User: The target is Cas2, a CRISPR-associated endoribonuclease from Methanohalophilus sp. RSK, and the binder is a nanobody.

Target sequence: MPSKYIVVAYDIENDRTRLQIADILQYYGLMRIQYSVFAGEVPSNKINELSSLLFGNSLAESDTITIFPLCKECQDKVITSEPLPQEIKHLSL

Starting nanobody: EVQLQASGGGLVQPGGSLRLSCAASGITVSDYYMSWYRQAPGKQREVVATIGIDGPTYYQDSVEGRFTISRDMAKNTVYLQMNSLKPEDTAVYFCNAFRFGGGPEDYWGQGTQVTVSS

The two are predicted to dock like this:
Amino acid sequence: MPSKYIVVAYDIENDRTRLQIADILQYYGLMRIQYSVFAGEVPSNKINELSSLLFGNSLAESDTITIFPLCKECQDKVITSEPLPQEIKHLSL
Amino acid sequence: EVQLQASGGGLVQPGGSLRLSCAASGITVSDYYMSWYRQAPGKQREVVATIGIDGPTYYQDSVEGRFTISRDMAKNTVYLQMNSLKPEDTAVYFCNAFRFGGGPEDYWGQGTQVTVSS
């Protein structure tokens, strides 16, 4: 199944909405890399489902949610103090 | 037990309209992300529209402007108003309820067939 690597960044004032967004992102297998930034691989056919849930929340005028797709070449060029999460799925234990 | 009963499908000509209904029991629709999905033969199921817990809506690009998702709290029912129907809208349409409470809750209804043909 083809997958895409994405980074999701958000700035959400309401605490309940912010927790809901984080729970959804974790459910889709993304890992938190900063307080309001998640990254990871998502199956291509699940990205629209994820978007529908993220954008199905009430957002204040100052709130934002952004999804950044990263091609494989772009992933290799990311400049970071910590490696991006590359592990996806089926590590037992 | 949670049940989602989808209805309102049928055969229509291109340019026509239908309204799908999803009557819920065992849950309150405003506590969930409520979505309509569709699946044409041989294709993957795809989300068409979602109405979130607090009421914001999301639409697939191909239906935006033609379809409207709504809900009636008194009837505990979600609707999909489908206008300007096209042959490519032909599919089985499914109602879905999702939330992440103490864990994921993901409920599916039986489908209702929509056929758009001349």

Where is the site?

Advisor: It spans helical stretches around target Gln20 to Tyr27 and Asn45 to Gly56, plus the loop at Asn57 and Ser58. Numbering is sequential along each chain, not an antibody scheme. All structures and binding effects here come from computation, not measurement. Each design mutates the best nanobody so far, called the reference.

User: Binder Tyr33 hydrogen-bonds to target Gln20 and Asn57 and contacts Ile24, Leu53 and Gly56. Binder Asp54 touches target Ser58. Does Tyr33Asp + Asp54Tyr improve predicted binding?

Advisor: No, it makes predicted binding far worse, with no reliable placement on the target. Losing the well-connected Tyr33 is a plausible cause.

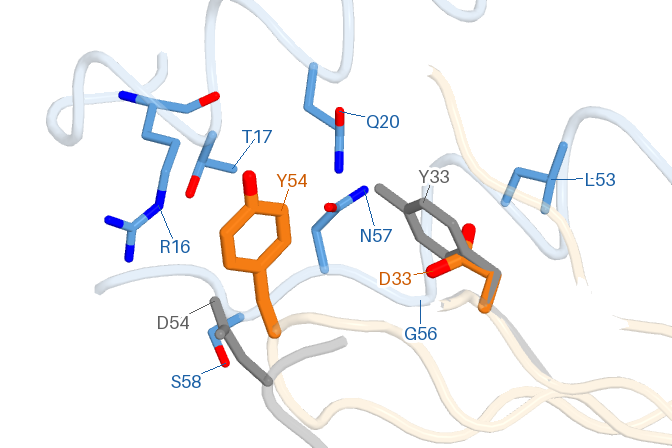
Tyr33Asp + Asp54Tyr overlaid on the reference pose near target Gln20, Leu53 and Ser58, with old side chains gray, new ones orange and target residues blue. These views use one predicted model apiece and draw its polar contacts as dashes; a bond that most other predictions lack is treated as absent in the text.

User: Binder Gly52 grazes target Gly56, and binder Phe98 rests against target Tyr27 and Leu53. Does Gly52Tyr + Phe98Trp make the modelled nanobody bind better?

Advisor: No, it is predicted to bind far worse, and its position is uncertain. Both mutations add bulk, which may crowd the interface.

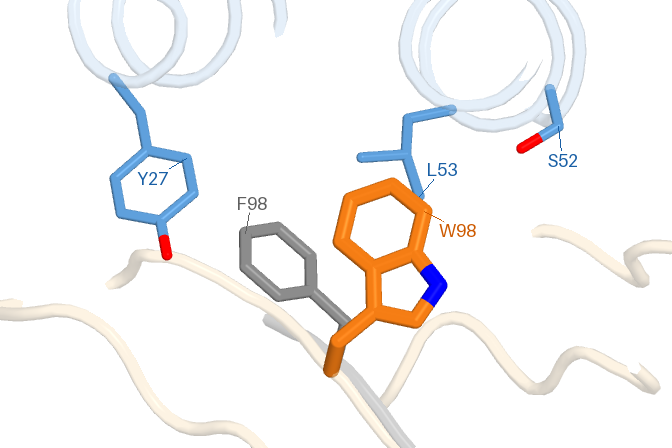
Phe98Trp overlaid on the reference pose near target Tyr27, Ser52 and Leu53.

User: Binder Gly52 and Ile53 both brush target Gly56, and the isoleucine also skims target Gln20. Does Gly52Ile + Ile53Val give better predicted affinity than the reference?

Advisor: No, far poorer predicted affinity, without a trustworthy arrangement. Valine is a modest trim, so the branched side chain replacing glycine seems the likelier problem.

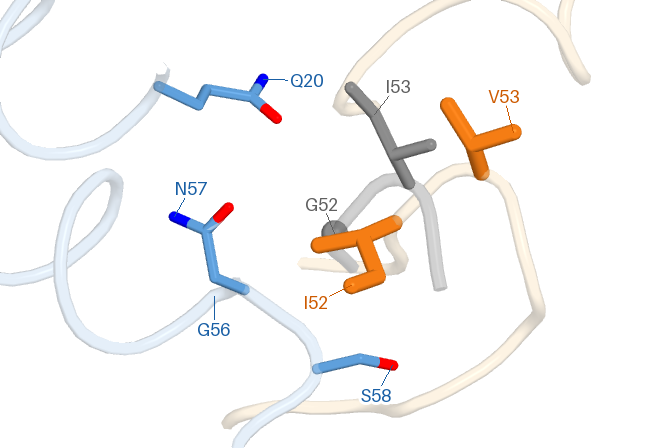
Gly52Ile + Ile53Val beside target Gln20, Gly56 and Asn57.

User: Binder Thr57 just reaches target Phe55, while binder Tyr58 lies against target Ser51, Ser52 and Phe55. With Thr57Asp + Tyr58Arg, does the modelled hold change?

Advisor: Yes, it is predicted to loosen. Arg58 keeps only target Phe55, and Asp57 has no stable partner. Binder Asp54 and Gly55 gain hydrogen bonds to the target backbone, but binder Thr50 loses its bond to target Ser52. The new charges may shift the CDR2 loop.

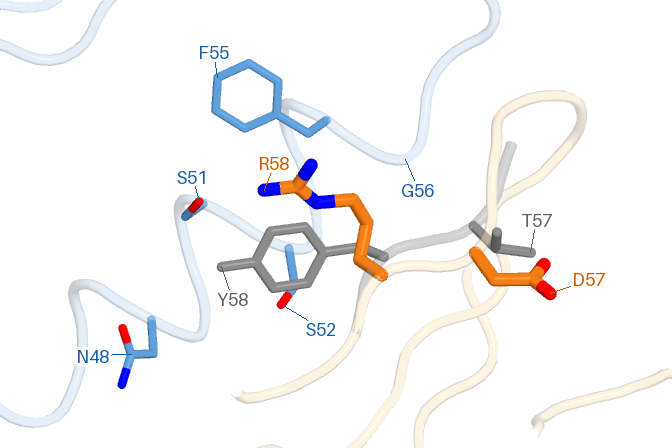
Thr57Asp + Tyr58Arg beside target Ser51, Ser52 and Phe55.

User: Binder Pro104 contacts target Tyr27, and binder Gly52 skims target Gly56. Is predicted binding lost with Gly52Asn + Pro104Tyr?

Advisor: Yes, predicted binding declines sharply. No dependable complex emerges to show why, though even asparagine may be too large at binder position 52.

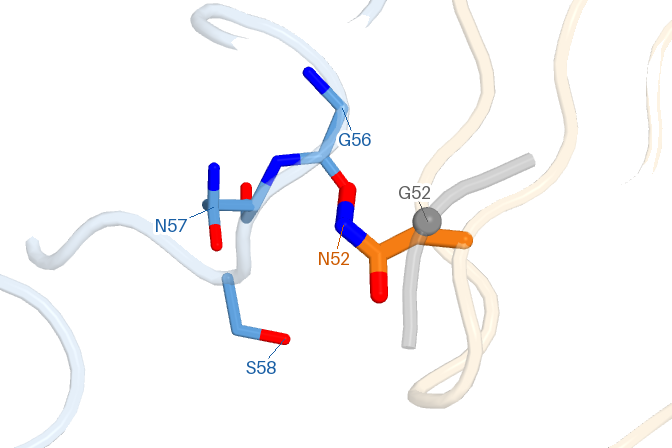
Gly52Asn beside target Gly56, Asn57 and Ser58.

User: Binder Tyr33 bridges target Gln20 and Asn57, and binder Tyr58 meets target Phe55. Does Tyr33Arg + Tyr58Phe improve computed binding?

Advisor: No, computed binding is much worse, and the pose is unresolved. Charged arginine probably suits the hydrophobic target Ile24 and Leu53 poorly.

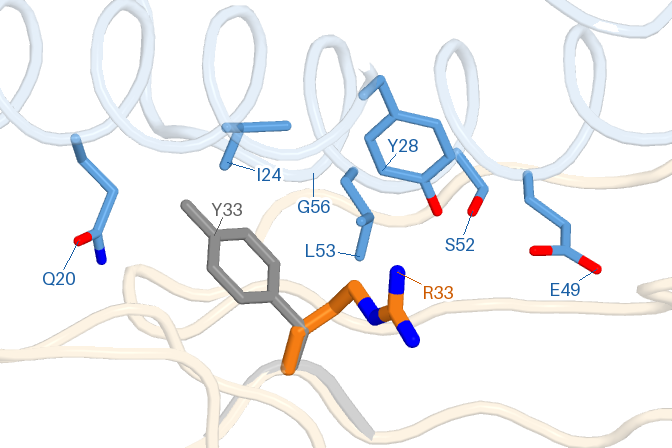
Tyr33Arg overlaid on the reference pose near target Gln20, Ile24 and Leu53.

User: At those same tyrosines, does Tyr33Phe + Tyr58Phe make the modelled nanobody bind better?

Advisor: No, it is expected to bind far worse, with no settled placement. Both rings remain, so at least one hydroxyl seems important. The hydrogen bonds point to Tyr33, but neither mutation is isolated.

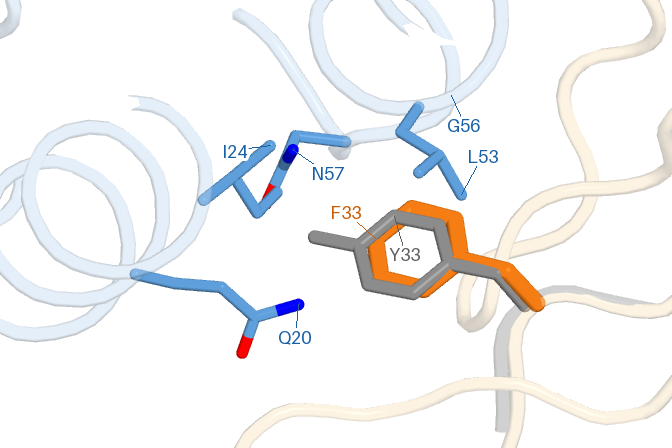
Tyr33Phe beside target Gln20, Ile24, Leu53 and Asn57.

User: Binder Phe100 leans on target Asp23 and Tyr27, and binder Tyr58 on target Ser51, Ser52 and Phe55. Does Tyr58Leu + Phe100Tyr give better predicted affinity?

Advisor: No, much poorer predicted affinity, with no reliable contacts to inspect. The added hydroxyl may be costly to bury, though the leucine could also contribute.

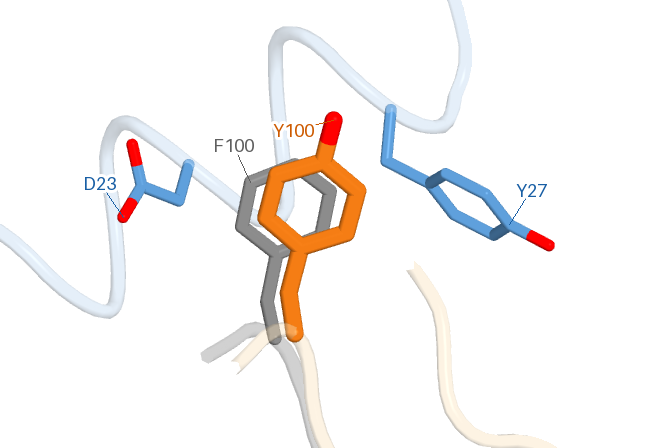
Phe100Tyr overlaid on the reference pose near target Asp23 and Tyr27.

User: Binder Gly52 sits by target Gly56, and binder Phe98 against target Tyr27 and Leu53. If we swap in Gly52Phe + Phe98His, is the predicted hold different?

Advisor: Yes, the predicted hold is far weaker and the geometry uncertain. Crowding from Phe52 or a more polar ring beside target Leu53 could be responsible.

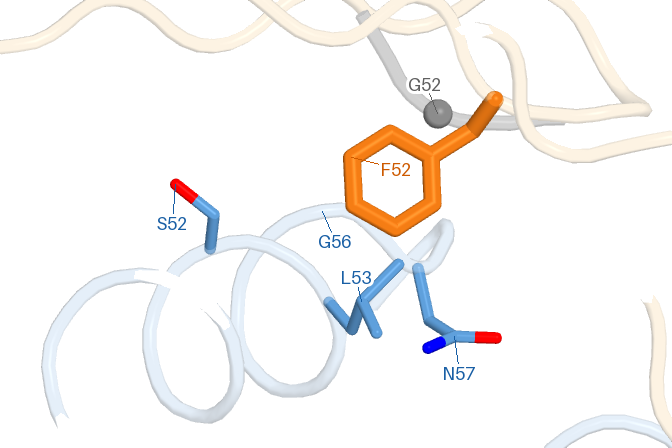
Gly52Phe beside target Ser52, Leu53 and Gly56.

User: Take that glycine again, with binder Phe100, which meets target Asp23 and Tyr27. Is computed binding lost with Gly52Arg + Phe100Tyr?

Advisor: Yes, computed binding drops steeply, leaving no convincing pose. Both positions feature in earlier losses, so either mutation could be responsible.

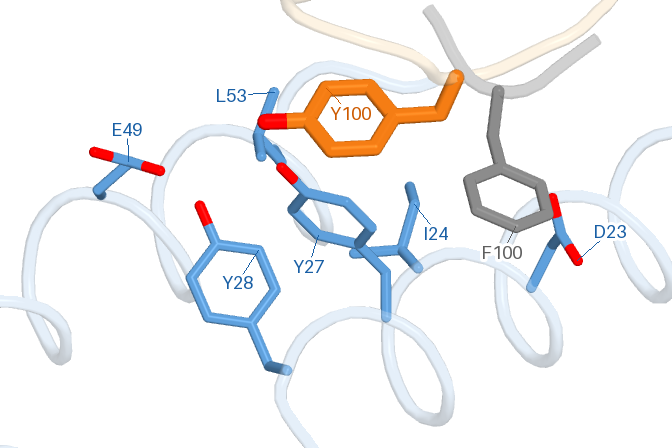
Phe100Tyr beside target Asp23, Ile24, Tyr27 and Leu53.

User: Binder Pro56 lies along target Gly56, Asn57 and Ser58, and binder Pro104 against target Tyr27. Does Pro56Gly + Pro104Val improve predicted binding?

Advisor: Yes, predicted binding improves, and this becomes the reference. Val104 keeps the target Tyr27 contact, while the new glycine's backbone hydrogen-bonds to target Ser58. Binder Gly52 gains a backbone-to-backbone hydrogen bond with target Gly56, and binder Asp54 bonds to the target Ser58 backbone. Removing rigid proline may let CDR2 settle, though the valine could share the credit.

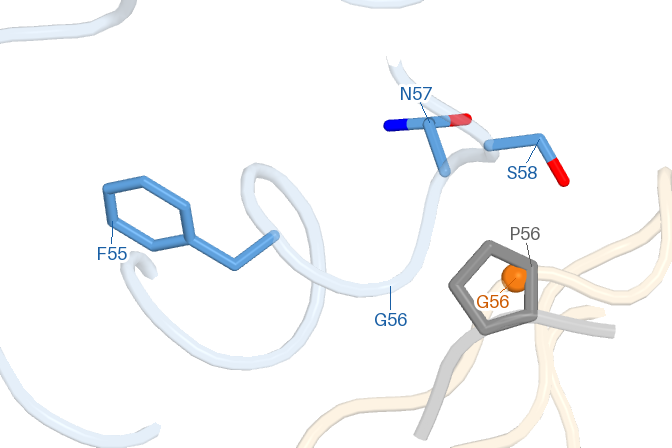
Pro56Gly beside target Phe55, Gly56, Asn57 and Ser58.

User: Binder Gly52 and Gly56 now bond to target Gly56 and Ser58, respectively. Does Gly52Pro + Gly56Arg alter the modelled hold?

Advisor: Yes, the modelled hold weakens greatly, with no clear docking position. Proline restricts the backbone and lacks an amide hydrogen, so it may disrupt that bonding. Arginine also removes a flexible glycine.

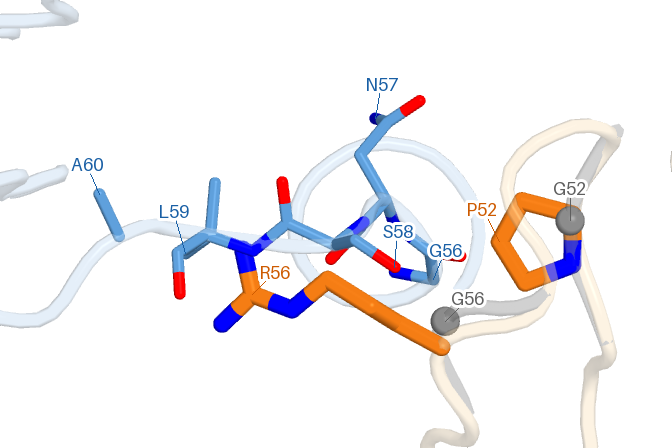
Gly52Pro + Gly56Arg overlaid on the reference pose near target Gly56, Asn57 and Ser58.

User: Binder Asp54 touches target Asn57 and hydrogen-bonds to Ser58. Binder Phe100 covers target Asp23, Ile24 and Tyr27. Is predicted binding lost with Asp54Ser + Phe100Tyr?

Advisor: Yes, predicted binding falls heavily, and the pose is unreliable. Phe100Tyr now accompanies large losses with three different partners, suggesting its hydroxyl fits this largely hydrophobic patch poorly.

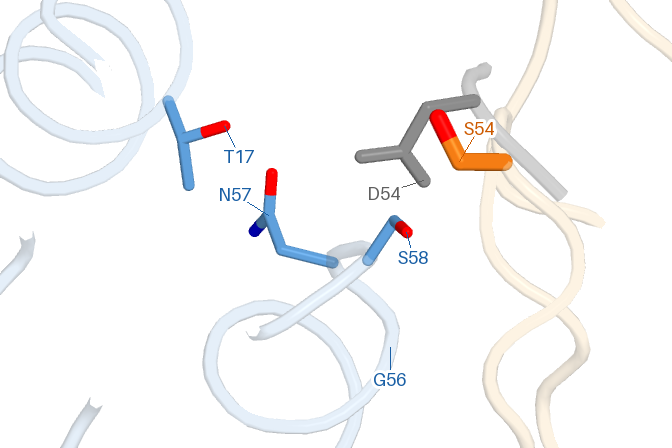
Asp54Ser beside target Thr17, Asn57 and Ser58.

User: Binder Asp54 bonds to target Ser58, and binder Phe98 contacts target Tyr27 and Leu53. Does Asp54Gln + Phe98Ile give better predicted affinity?

Advisor: Yes, better predicted affinity, so both mutations enter the reference. The longer, neutral Gln54 hydrogen-bonds to target Thr17 instead. Ile98 keeps target Tyr27, while binder Phe100 picks up target Leu53, perhaps because its smaller neighbour leaves room. Either mutation may drive the gain.

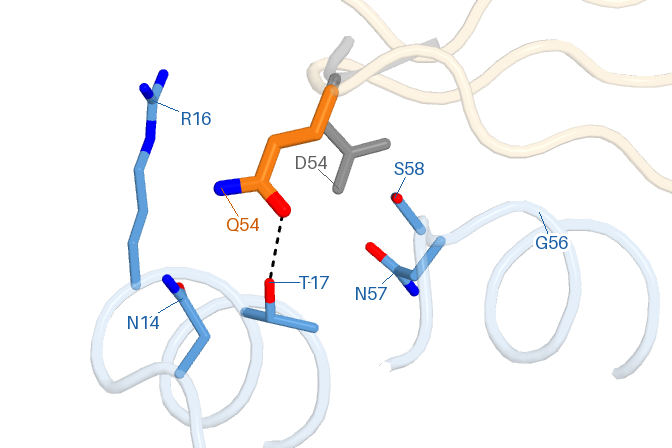
Asp54Gln beside target Asn14, Thr17, Asn57 and Ser58.

User: Binder Tyr33 now contacts target Gln20, Ile24 and Leu53 and bonds to Asn57. Binder Val104 touches target Tyr27. With Tyr33Trp + Val104Tyr, does the predicted hold change?

Advisor: Yes, it is predicted to be far weaker. Trp33 hydrogen-bonds to the target Leu53 backbone, and Tyr104 to target Tyr27. However, Trp33 misses target Asn57, and binder Ile98 loses target Tyr27. The larger rings may disturb the fit more than their bonds repay.

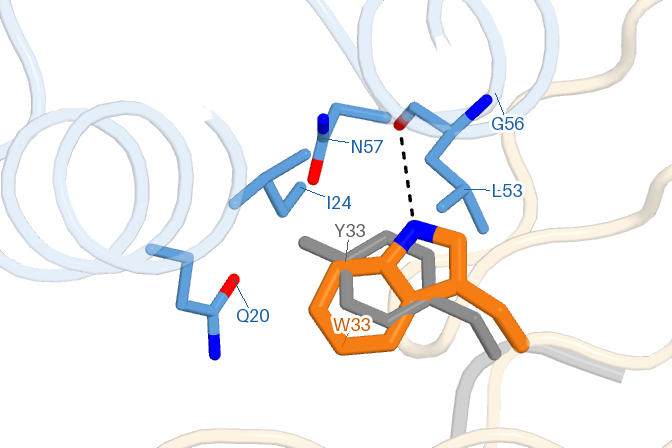
Tyr33Trp beside target Gln20, Ile24, Leu53 and Asn57.

User: Binder Tyr33 has those same partners, while binder Gly56 now only skims target Gly56 to Ser58. Is computed binding lost with Tyr33Leu + Gly56Asp?

Advisor: Yes, computed binding declines greatly. Leu33 contacts only target Leu53 and Gly56, and Asp56 makes little contact. Binder Thr50 and Gly52 lose their hydrogen bonds, although binder Gln44 and Ile53 gain others. Leucine probably lacks the reach and polar tip needed here.

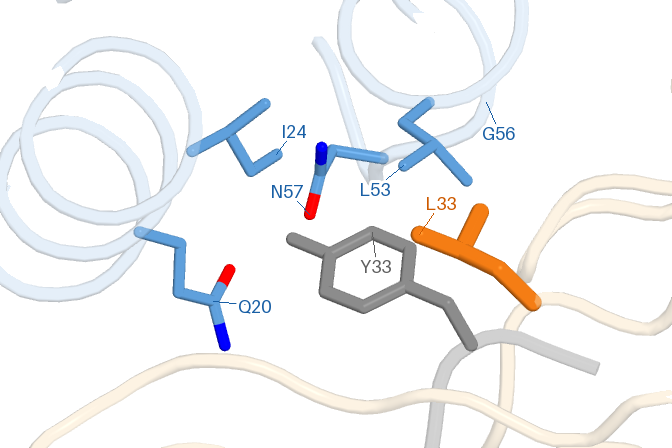
Tyr33Leu beside target Gln20, Ile24, Leu53 and Gly56.

User: Binder Gly52 bonds to target Gly56, and binder Phe100 spans target Asp23, Ile24, Tyr27 and Leu53. Does Gly52His + Phe100Leu improve predicted binding?

Advisor: No, it makes predicted binding far worse. His52 bonds to the backbone of target Ser52 and Phe55, while Leu100 misses target Leu53. Binder Tyr33 and Gln54 lose their bonds to target Asn57 and Thr17, suggesting that histidine fits only by displacing its neighbours.

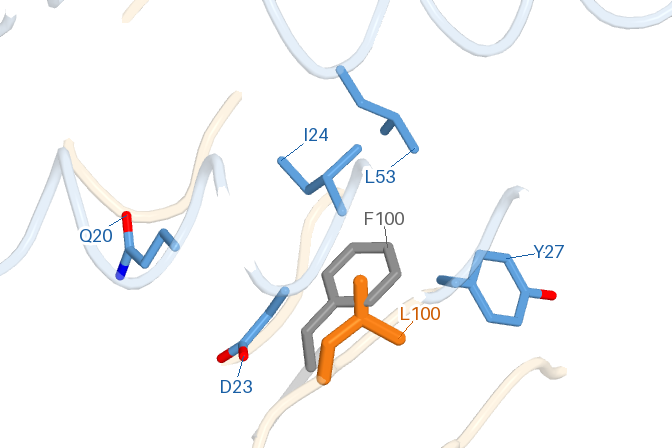
Phe100Leu beside target Asp23, Ile24, Tyr27 and Leu53.

User: Binder Ile51 brushes target Gly56, and binder Tyr58 rests on target Ser52 and Phe55. Does Ile51Met + Tyr58Asn make the modelled nanobody bind better?

Advisor: Yes, predicted binding goes up, making this the reference. Asn58 keeps both contacts, so a ring appears unnecessary there. Met51 still only brushes the target, while binder Thr50 gains contact with target Leu53. Subtle repacking may help, but the contacts don't clearly explain the gain.

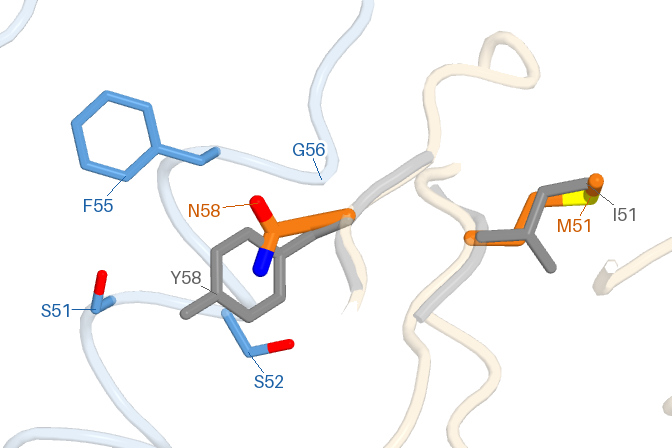
Ile51Met + Tyr58Asn beside target Ser52, Phe55 and Gly56.

User: Which design is best overall?

Advisor: The one carrying Ile51Met + Asp54Gln + Pro56Gly + Tyr58Asn + Phe98Ile + Pro104Val. Its predicted binding is far better than the starting nanobody's, and its interface is modelled with confidence.

Final sequence: EVQLQASGGGLVQPGGSLRLSCAASGITVSDYYMSWYRQAPGKQREVVATMGIQGGTNYQDSVEGRFTISRDMAKNTVYLQMNSLKPEDTAVYFCNAIRFGGGVEDYWGQGTQVTVSS

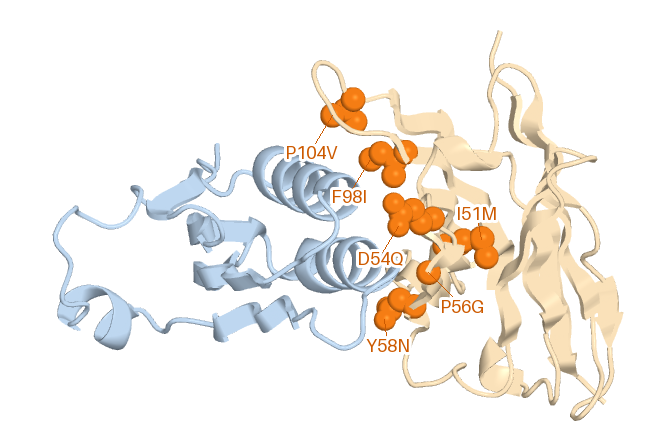
The whole final complex, with the target pale blue, the binder pale orange and side chains that differ from the start as orange spheres.

User: What does this target want from a binder?

Advisor: The mutations come in pairs, so single-position preferences are inferences. The predictions favor tyrosine at binder position 33, lying against target Gln20, Ile24 and Leu53 and hydrogen-bonding to Asn57. They also favor glycine at binder position 52, meeting target Gly56 backbone to backbone.

Around target Tyr27, they favor hydrophobic CDR3 side chains: compact Ile98 and Val104, with Phe100 also reaching target Ile24 and Leu53. In CDR2, they favor flexible Gly56, a long polar Gln54 reaching target Thr17, Thr50 bonding to target Ser52, and small, neutral Asn58 beside target Phe55. Framework Tyr37 and Val47 add support against target Asn48, Glu49 and Ser52.

The predictions argue against replacing binder Tyr33, Gly52 or Phe100, even conservatively, putting larger aromatics at binder positions 98 or 104, and adding charges at binder positions 56 to 58.